# Shaping a minibinder against a DUF5069 protein, swap by swap

The surface this binder covers on its target, a DUF5069 domain-containing protein, has three parts. One is a helical stretch of long, charged side chains. Another is a hydrophobic patch, also helical. The last is a loop running into the start of a helix, where backbone groups are available for hydrogen bonds.

Target sequence: MDLTKNIPRSPNERLLGIPMLPRTIDKARAALAGSLGEYVYGDKSSFDTALLSFLGISAAEFSEGVRTSPDDESMSRWVQAHARDVTPSAVDEFVNNFLNDGDNDEERARFAERRAKLPESVRPKVTRWTDLLDVAEGRIN

The binder is a 67-residue miniprotein with three helices.

Starting binder sequence: SEDEMIFKMLKEMKEHIEKLGSAMNPELQERMLSEIDYLMDRIEKGKFTEKDEEAFIKLFLAYLKLL

Folding the sequences together gives this model.
Amino acid sequence: MDLTKNIPRSPNERLLGIPMLPRTIDKARAALAGSLGEYVYGDKSSFDTALLSFLGISAAEFSEGVRTSPDDESMSRWVQAHARDVTPSAVDEFVNNFLNDGDNDEERARFAERRAKLPESVRPKVTRWTDLLDVAEGRIN
Amino acid sequence: SEDEMIFKMLKEMKEHIEKLGSAMNPELQERMLSEIDYLMDRIEKGKFTEKDEEAFIKLFLAYLKLL
């Protein structure tokens, strides 16, 4: 993956029913190739940190998994073997707490402030933190 | 005020970008910090215009890729 010439997958895309996972795989592959461009990966990314903490996998372990897994199928098997067990309800909780507009008044206010600065044409299409990245990367316009 | 909210957002972005250090592309970091400082100065001087707000929106969208 070369993120100097491409964009990573949307944070709303899912692998194993888990959002963010395709995106963080793309960023990990770009990091291994030295081609992150304007992106950050792993411990310095708040979204990657949230995903990896949810999975119970360190950034170093995740990078090694990606290095040995050439496609989504092989990486899915690796994640199932190394991540903590997660239920659909745990995924819903992760989404609500970290990827939506927040689960407390302060996080909802911070999201609302950022949404309010978007152009009027896209503002109605943005209802959660992950949608902000879709605007930034041209998937929502 | 709207300018006070933008100033607060710029300050938060600046602190975050500074903490990223070498994890961030160094040319991007320099450009973003320079633009943040410029826009904060425009607000402090009471000279913040619609064109400055458009520049803020573009900067903010680029910053989201660092999350």
């Amino acid at each position: 993956m070369d993120l100097t010439k491409n964009i990573p997958r949307s944070p709303n895309e899912r692998l194993l029913g888990i959002p963010m996972l395709p995106r963080t795989i793309d960023k990990a592959r770009a990091a291994l190739a030295g081609s992150l461009g304007e992106y950050v990966y792993g411990d310095k990314s708040s979204f990657d940190t949230a995903l990896l903490s949810f999975l119970g996998i360190s950034a170093a372990e995740f990078s090694e998994g990606v290095r040995t897994s050439p496609d989504d199928e092989s990486m899915s098997r690796w994640v199932q073997a190394h991540a903590r067990d997660v239920t659909p309800s745990a995924v819903d909780e992760f989404v609500n707490n970290f990827l939506n507009d927040g689960d407390n008044d302060e996080e909802r206010a911070r999201f609302a402030e950022r949404r309010a600065k978007l152009p009027e044409s896209v503002r109605p299409k943005v209802t959660r933190w992950t949608d902000l990245l879709d605007v930034a990367e041209g998937r929502i316009n | 005020s709207e300018d006070e909210m933008i100033f607060k957002m710029l300050k938060e972005m600046k602190e975050h970008i500074e903490k990223l250090g070498s994890a961030m592309n160094p040319e991007l970091q320099e450009r973003m910090l320079s633009e943040i400082d410029y826009l904060m100065d425009r607000i402090e001087k009471g000279k913040f215009t619609e064109k400055d707000e458009e520049a803020f929106i573009k900067l903010f969208l680029a910053y989201l890729k660092l999350l």

All structures here are computed, so every effect on binding is a prediction, not a measurement.

In the starting model, the binder's first helix lies along the charged stretch, forming salt bridges with target Glu113, Arg114 and Lys117. Its second helix meets the loop at target Glu38. Its third helix runs from the charged stretch across target Leu132 and Ala136, and ends in backbone hydrogen bonds to target Ser45, Ser46 and Phe47.

Each trial makes one or more swaps in the template, meaning the best binder so far. A variant replaces the template only if it is predicted to bind better.

## Trial 1: Lys8Asp/Leu28Met/Leu66Phe

With Lys8Asp/Leu28Met/Leu66Phe, predicted binding goes down sharply. Binder Lys8, in the first helix, forms a salt bridge with target Glu113, while aspartate finds no lasting partner. Met28 rests against target Glu38 just as leucine does, and Phe66 settles onto target Val40, which Leu66 only grazes.

Placing a negative charge near a glutamate could be costly, and so could fitting a bulky ring beside the target's loop. With three swaps at once, none can be singled out. The starting design remains the template.

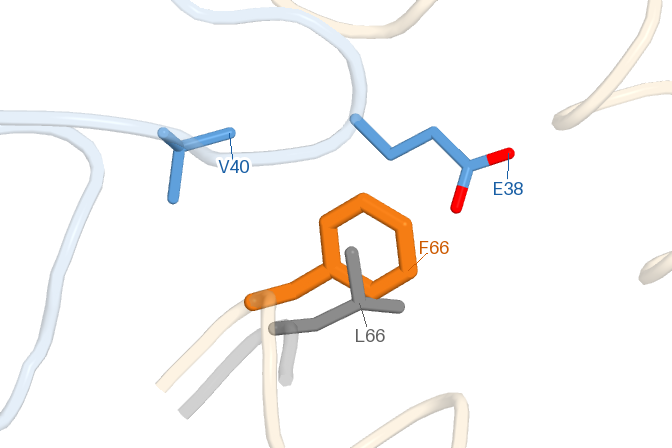
Leu66Phe beside target Glu38 and Val40, with the old side chain in gray, the new one in orange and target residues in blue. In every panel, a dashed line is a polar contact in that particular model; only those that persist from model to model count as bonds in the text.

## Trial 2: Glu53Asp

Modelled in complex with the target, the Glu53Asp variant seems no different as a binder. Glu53, in the binder's third helix, only brushes target Lys117, whereas the shorter aspartate forms a salt bridge with it. Exposed charge pairs often gain little over their interactions with water, which may be the case here. The swap is not kept.

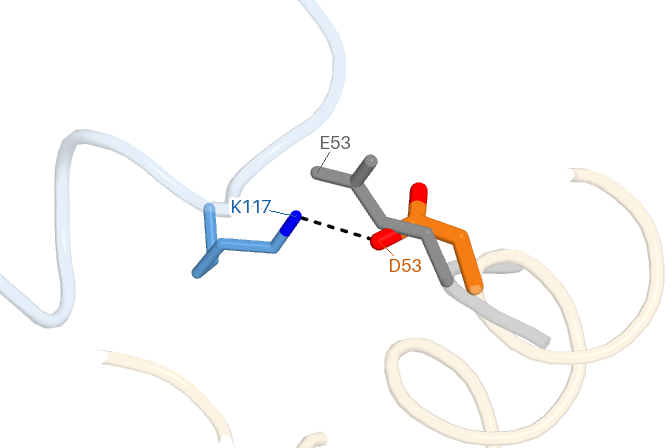
Glu53Asp shown with target Lys117.

## Trial 3: Lys19Gly

Introduced into this binder, Lys19Gly is predicted to be a neutral change. Binder Lys19 sits late in the first helix and hardly meets target Lys44. With glycine there, the backbone makes a hydrogen bond to that residue, but this brings no evident benefit, and the template keeps its lysine.

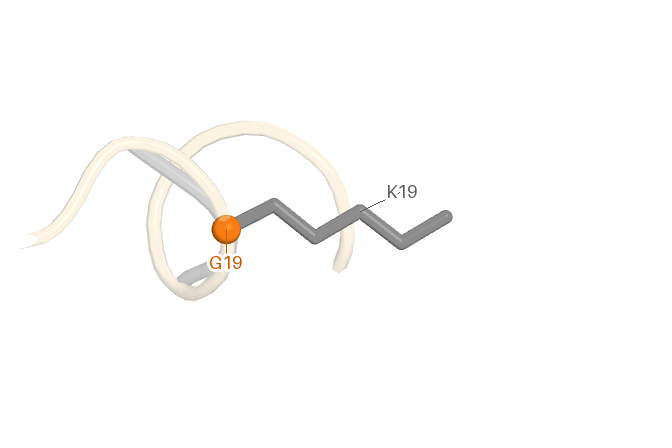
Lys19Gly, with no target residue close enough to be drawn.

## Trial 4: Lys8Asn

The Lys8Asn variant comes out with no predicted gain and no loss. Uncharged asparagine gives up the salt bridge to target Glu113, while binder Glu12 picks one up with target Arg110. Either the original bridge is worth little or the new one compensates. This suggests that the large drop in trial 1 involves more than simply losing the lysine. The template stays as it is.

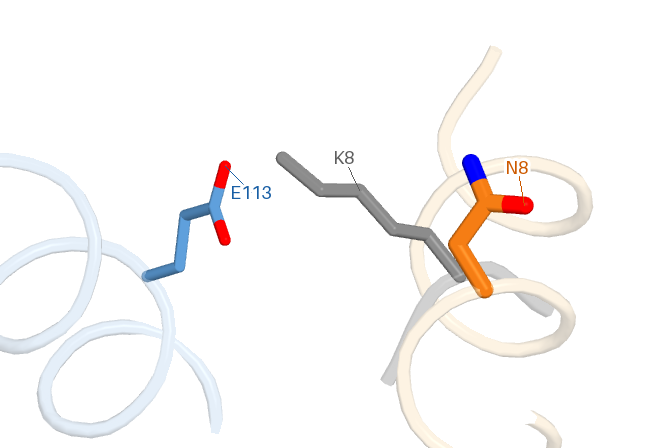
Lys8Asn shown with target Glu113.

## Trial 5: Leu64Phe

My read on the prediction for Leu64Phe is that there is probably no real difference in affinity. Binder Leu64, in the third helix, sits on the hydrophobic patch at target Leu132 and Ala136. Phenylalanine keeps the first contact and trades the second for target Arg114, while binder Leu61 and Lys65 gain contacts with target Val135 and Ala136, respectively. The patch appears to accept a ring without rewarding it, so leucine stays.

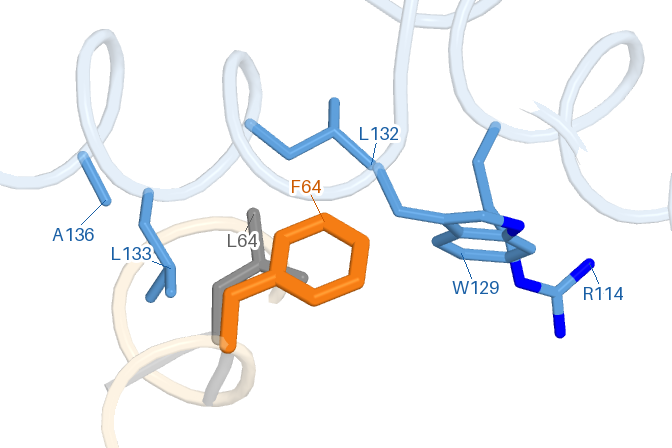
Leu64Phe among target Arg114, Trp129, Leu132, Leu133 and Ala136.

## Trial 6: Leu64Ile

Under Leu64Ile, the interface is expected to become neither stronger nor weaker. Isoleucine is the same size as leucine but branches closer to the backbone. It holds on to target Leu132 and Ala136 and also reaches target Leu133. The patch seems to tolerate several hydrophobic shapes, and the template is unchanged.

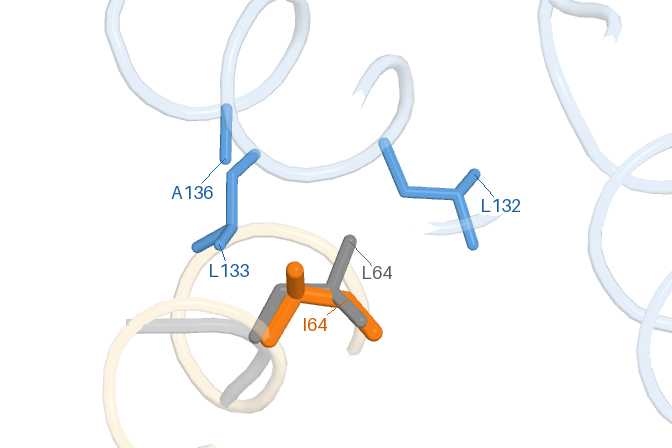
Leu64Ile beside target Leu132, Leu133 and Ala136.

## Trial 7: Phe60Met

With Phe60Met, predicted binding goes up. Binder Phe60, in the third helix, leans on target Arg114, and methionine lies against both that arginine and target Lys117. Nearby contacts shift too: binder Glu12 gains a salt bridge with target Arg110, binder Glu53 gains one with target Lys117, and binder Met9 moves from that lysine to target Glu113.

Arginine and lysine carry their charges on long hydrocarbon stems, which offer a surface for packing. A flexible, unbranched side chain plausibly fits along these stems better than a rigid ring does. This variant becomes the template.

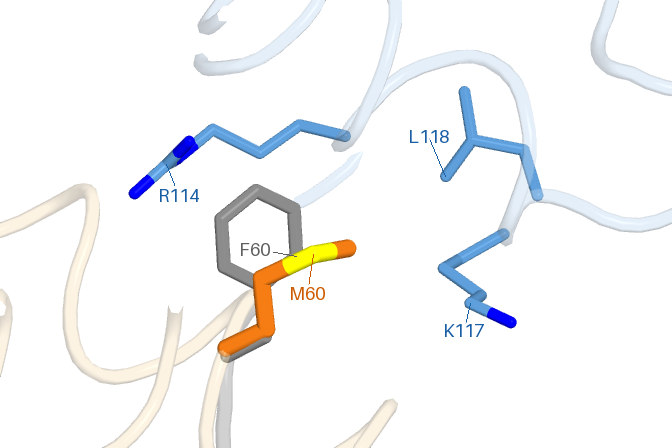
Phe60Met beside target Arg114, Lys117 and Leu118.

## Trial 8: Lys19Gly

Modelled on the Met60 template, the Lys19Gly variant appears to bind no differently. Lysine and glycine both make only glancing contact with target Lys44, and the backbone hydrogen bond from trial 3 does not appear, which suggests it is marginal. The swap is set aside.

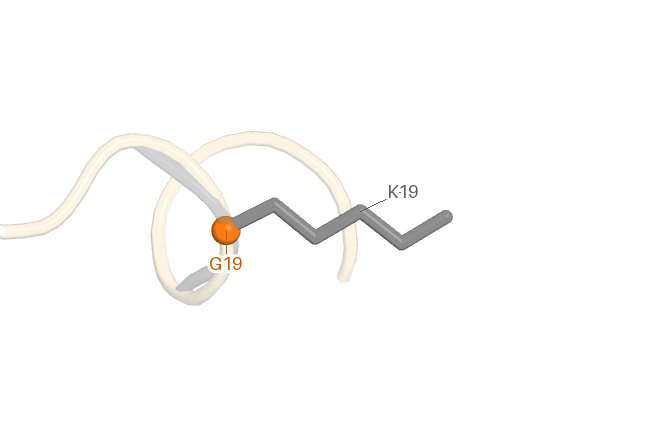
Lys19Gly in close-up, with no target residue near enough to show.

## Trial 9: Glu53Lys

Placed in the template, Glu53Lys is a neutral change for computed binding. Reversing the charge removes the salt bridge to target Lys117, and the new lysine has no stable target contact. Elsewhere, binder Asn25 loses a hydrogen bond to the backbone of target Gly37. As in trial 2, a bridge from this position seems to count for little on its own. Glu53 stays.

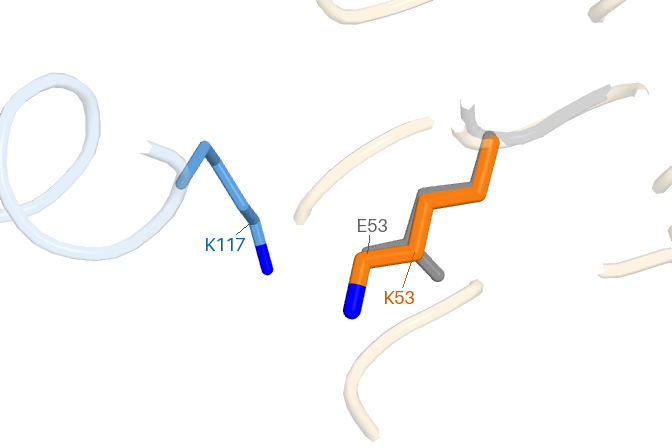
Glu53Lys shown with target Lys117.

## Trial 10: Asn25Gln/Met60Gln/Leu67Gln

The Asn25Gln/Met60Gln/Leu67Gln variant neither gains nor loses predicted affinity. In a binder loop, Gln25 preserves the hydrogen bond to target Gly37. Gln60 still lies against target Arg114, and now hydrogen bonds to it and to the backbone of target Lys117. At the binder's tip, Gln67 keeps the backbone hydrogen bonds, while its side chain leaves target Trp129 for target Phe47 and Ser46.

Glutamine resembles methionine in length and flexibility, which fits the idea that shape matters at position 60, although the three swaps could be offsetting one another. None is carried forward.

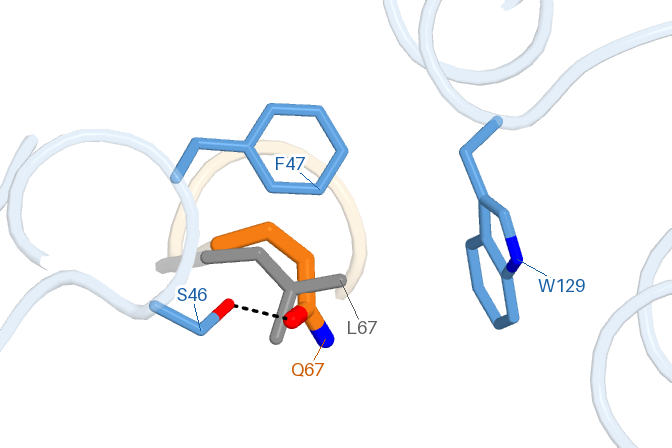
Leu67Gln beside target Ser46, Phe47 and Trp129.

## Trial 11: Met5Gly/Arg31His/Leu61Val

I read the prediction for Met5Gly/Arg31His/Leu61Val as a probable loss in affinity. Each binder helix gives something up. Gly5 has no side chain to replace methionine against target Glu113. His31, shorter than arginine and mostly uncharged, loses the salt bridge to target Glu38. Val61 still touches target Ala136 but falls short of target Val135.

Glycine may also loosen the first helix. Any of these changes could contribute, and the template is retained.

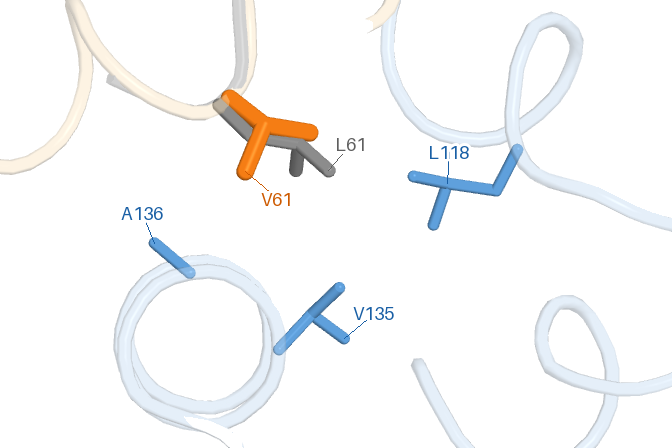
Leu61Val beside target Leu118, Val135 and Ala136.

## Trial 12: Asp41Ser/Glu53Asp/Leu64Ile

Under Asp41Ser/Glu53Asp/Leu64Ile, the interface is predicted to become stronger. Position 41, in the binder's second helix, has no lasting target contact with either side chain. Asp53 maintains the salt bridge to target Lys117. Ile64 keeps target Leu132 and exchanges target Ala136 for Leu133, while binder Lys65 settles against target Ala136 and Glu137. Binder Ile6 loses touch with target Lys117.

Glu53Asp and Leu64Ile each look neutral on the starting design, so the gain could come from their combination, from their pairing with Met60, or from Ser41. The contacts do not settle which. All three swaps enter the template.

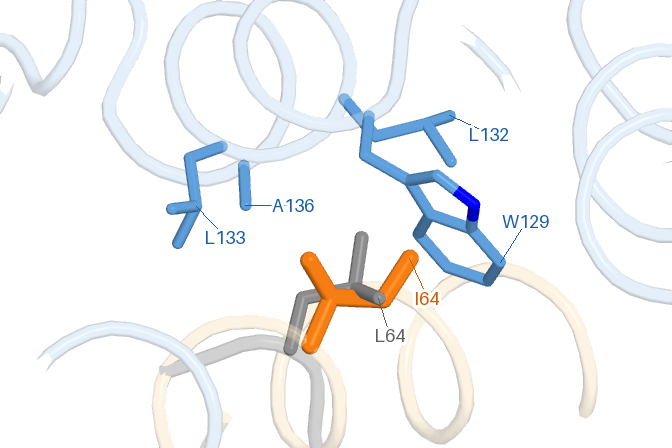
Leu64Ile among target Trp129, Leu132, Leu133 and Ala136.

## Trial 13: Arg31Tyr/Ile57Tyr/Leu67Met

With Arg31Tyr/Ile57Tyr/Leu67Met, predicted binding stays put. Tyr31 forfeits the salt bridge to target Glu38. In the third helix, Tyr57 extends isoleucine's contact with target Lys117 to target Leu118 and Pro119. Met67 retains the backbone hydrogen bonds and touches target Phe47 as well as Trp129. The added packing may balance the lost bridge, or each may matter little. The template does not change.

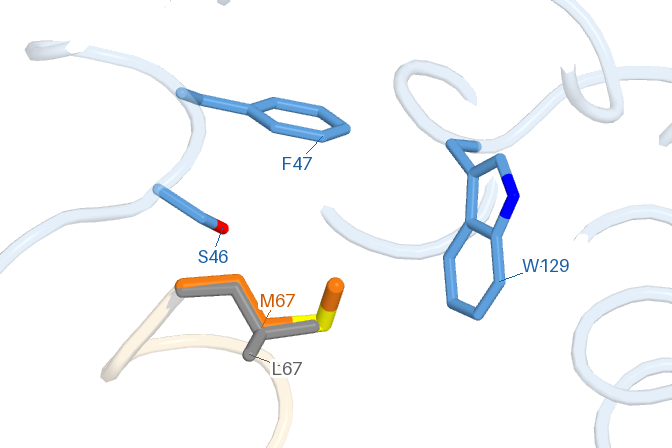
Leu67Met beside target Ser46, Phe47 and Trp129.

## Trial 14: Ile57Val

In the modelled complex, the Ile57Val variant seems to bind as well as the template. Valine is one carbon smaller, yet it still rests against target Lys117, so the extra carbon apparently contributes little. Isoleucine stays.

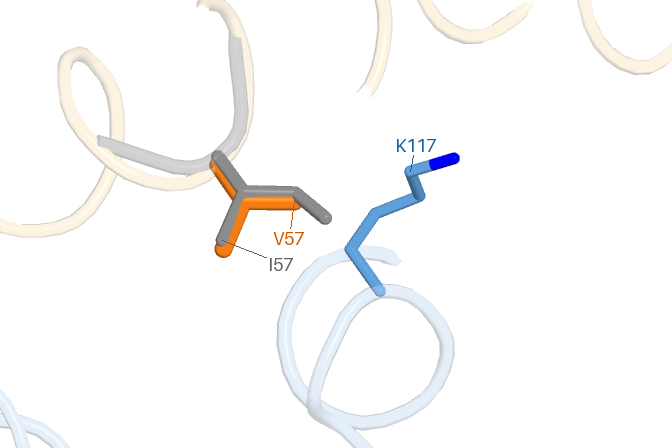
Ile57Val shown with target Lys117.

## Trial 15: Met5Lys/Glu12Tyr/Leu61Trp

Introduced together, Met5Lys/Glu12Tyr/Leu61Trp are a large setback for predicted binding. Lys5 loses methionine's contact with target Glu113 and forms no salt bridge in its place, and binder Lys8 loses its own bridge to that glutamate. Tyr12 lies against target Arg110 and hydrogen bonds to it, but cannot reproduce glutamate's salt bridges to target Arg110 and Arg114. Trp61 keeps target Val135 and Ala136 and adds target Leu118.

Disrupted charge pairing along the first helix is a plausible cause, though the bulk of tryptophan cannot be ruled out. The variant is dropped.

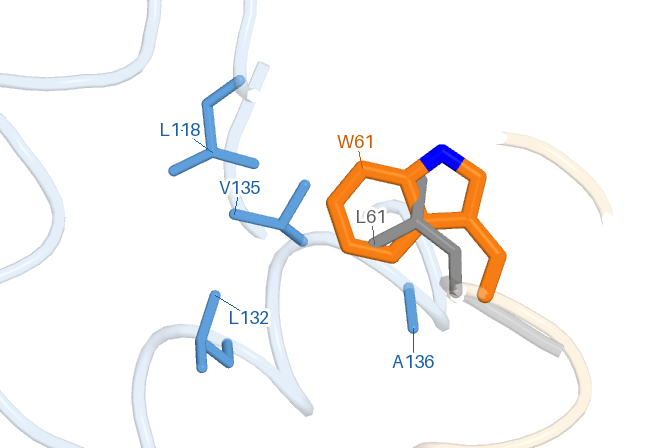
Leu61Trp among target Leu118, Leu132, Val135 and Ala136.

## Trial 16: Lys19Gly

The Lys19Gly variant of the current template shows no computed gain or loss. Both residues merely skim target Lys44. The same result on three templates suggests that this side chain does little for the interface. The swap is not adopted.

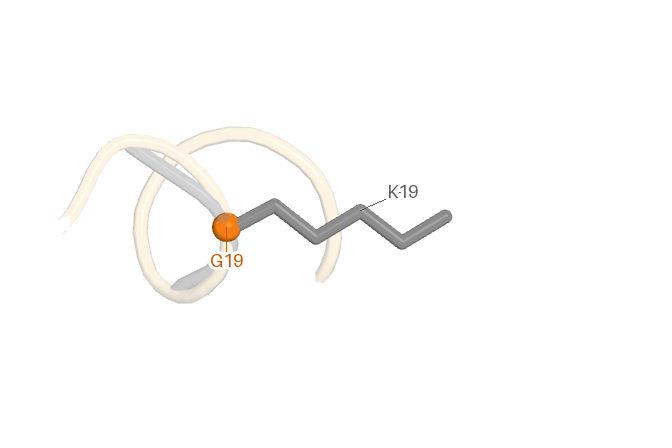
Lys19Gly, with no target residue within drawing range.

## Trial 17: Glu54Asp

My reading of the Glu54Asp model is that affinity probably does not change. This position in the binder's third helix has no persistent target contact before or after, and the swap preserves its charge, so the target likely sees much the same surface. The template keeps Glu54.

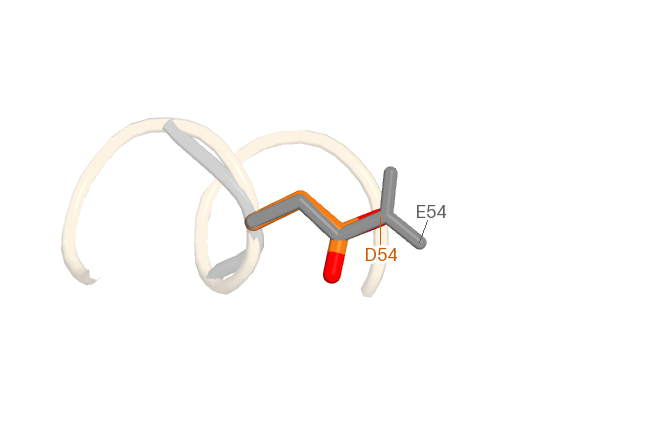
Glu54Asp, with no target residue close enough to appear.

## Trial 18: Glu30Lys

Under Glu30Lys, the interface is expected to be no stronger and no weaker. The swap reverses a charge on the binder's second helix, but neither side chain engages the target, which probably explains the tolerance. The template stands.

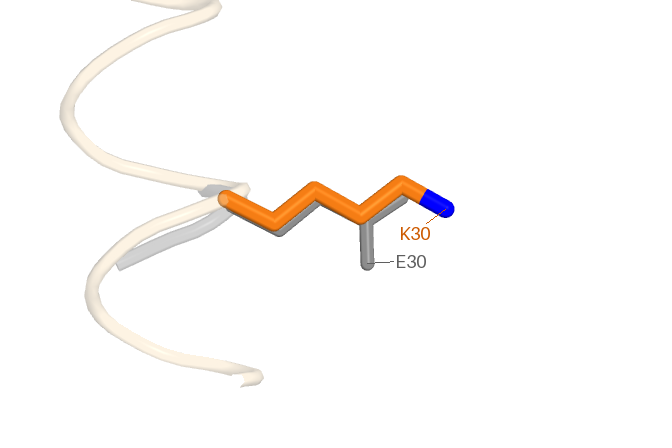
Glu30Lys, with no target residue near enough to be drawn.

## The final design

The best design is the template from trial 12. It carries Asp41Ser/Glu53Asp/Phe60Met/Leu64Ile and is predicted to bind better than the starting design, with a confidently modelled interface.

Final binder sequence: SEDEMIFKMLKEMKEHIEKLGSAMNPELQERMLSEIDYLMSRIEKGKFTEKDDEAFIKLMLAYIKLL

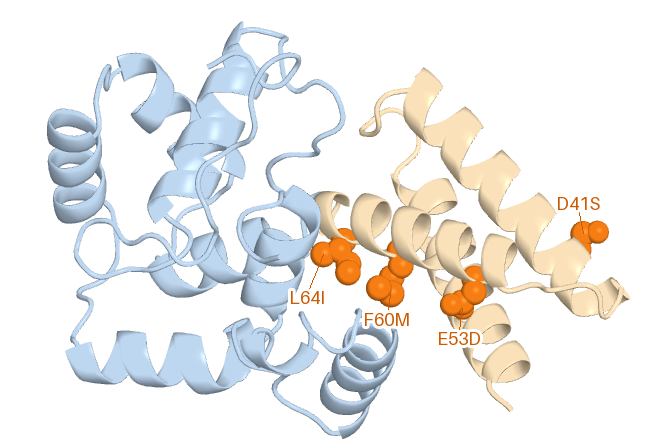
The whole final complex, with the target in pale blue, the binder in pale orange and the side chains that differ from the start as orange spheres.

## What this target wants from a binder

Along the charged stretch, the predictions favor a flexible, unbranched side chain at binder position 60, lying against target Arg114 and Lys117. Methionine in place of phenylalanine is the only swap predicted to help on its own, and glutamine appears tolerated alongside other swaps. The best design also keeps an acidic Glu12 facing target Arg110 and Arg114, with Met5 and Met9 against target Glu113.

On the hydrophobic patch, the favored designs have nonpolar side chains at binder positions 61 and 64. Leucine at 61 covers target Val135 and Ala136, while leucine, isoleucine and phenylalanine all fit at 64. At the target's Ser45 to Phe47, the backbone of binder residue 67 supplies hydrogen bonds whether its side chain is leucine, glutamine or methionine. Binder positions 19, 30, 53, 54 and 57 tolerate the single swaps tried.

The predictions disfavor the combinations that remove Met5 and resize Leu61 while also losing salt bridges from binder Glu12 or Arg31, as well as the one that brings in Asp8 with Met28 and Phe66. No single swap is isolated in these losses, so the caution applies to each set as a whole. Extra contacts alone are a poor guide here, since several variants add them with no predicted gain in binding.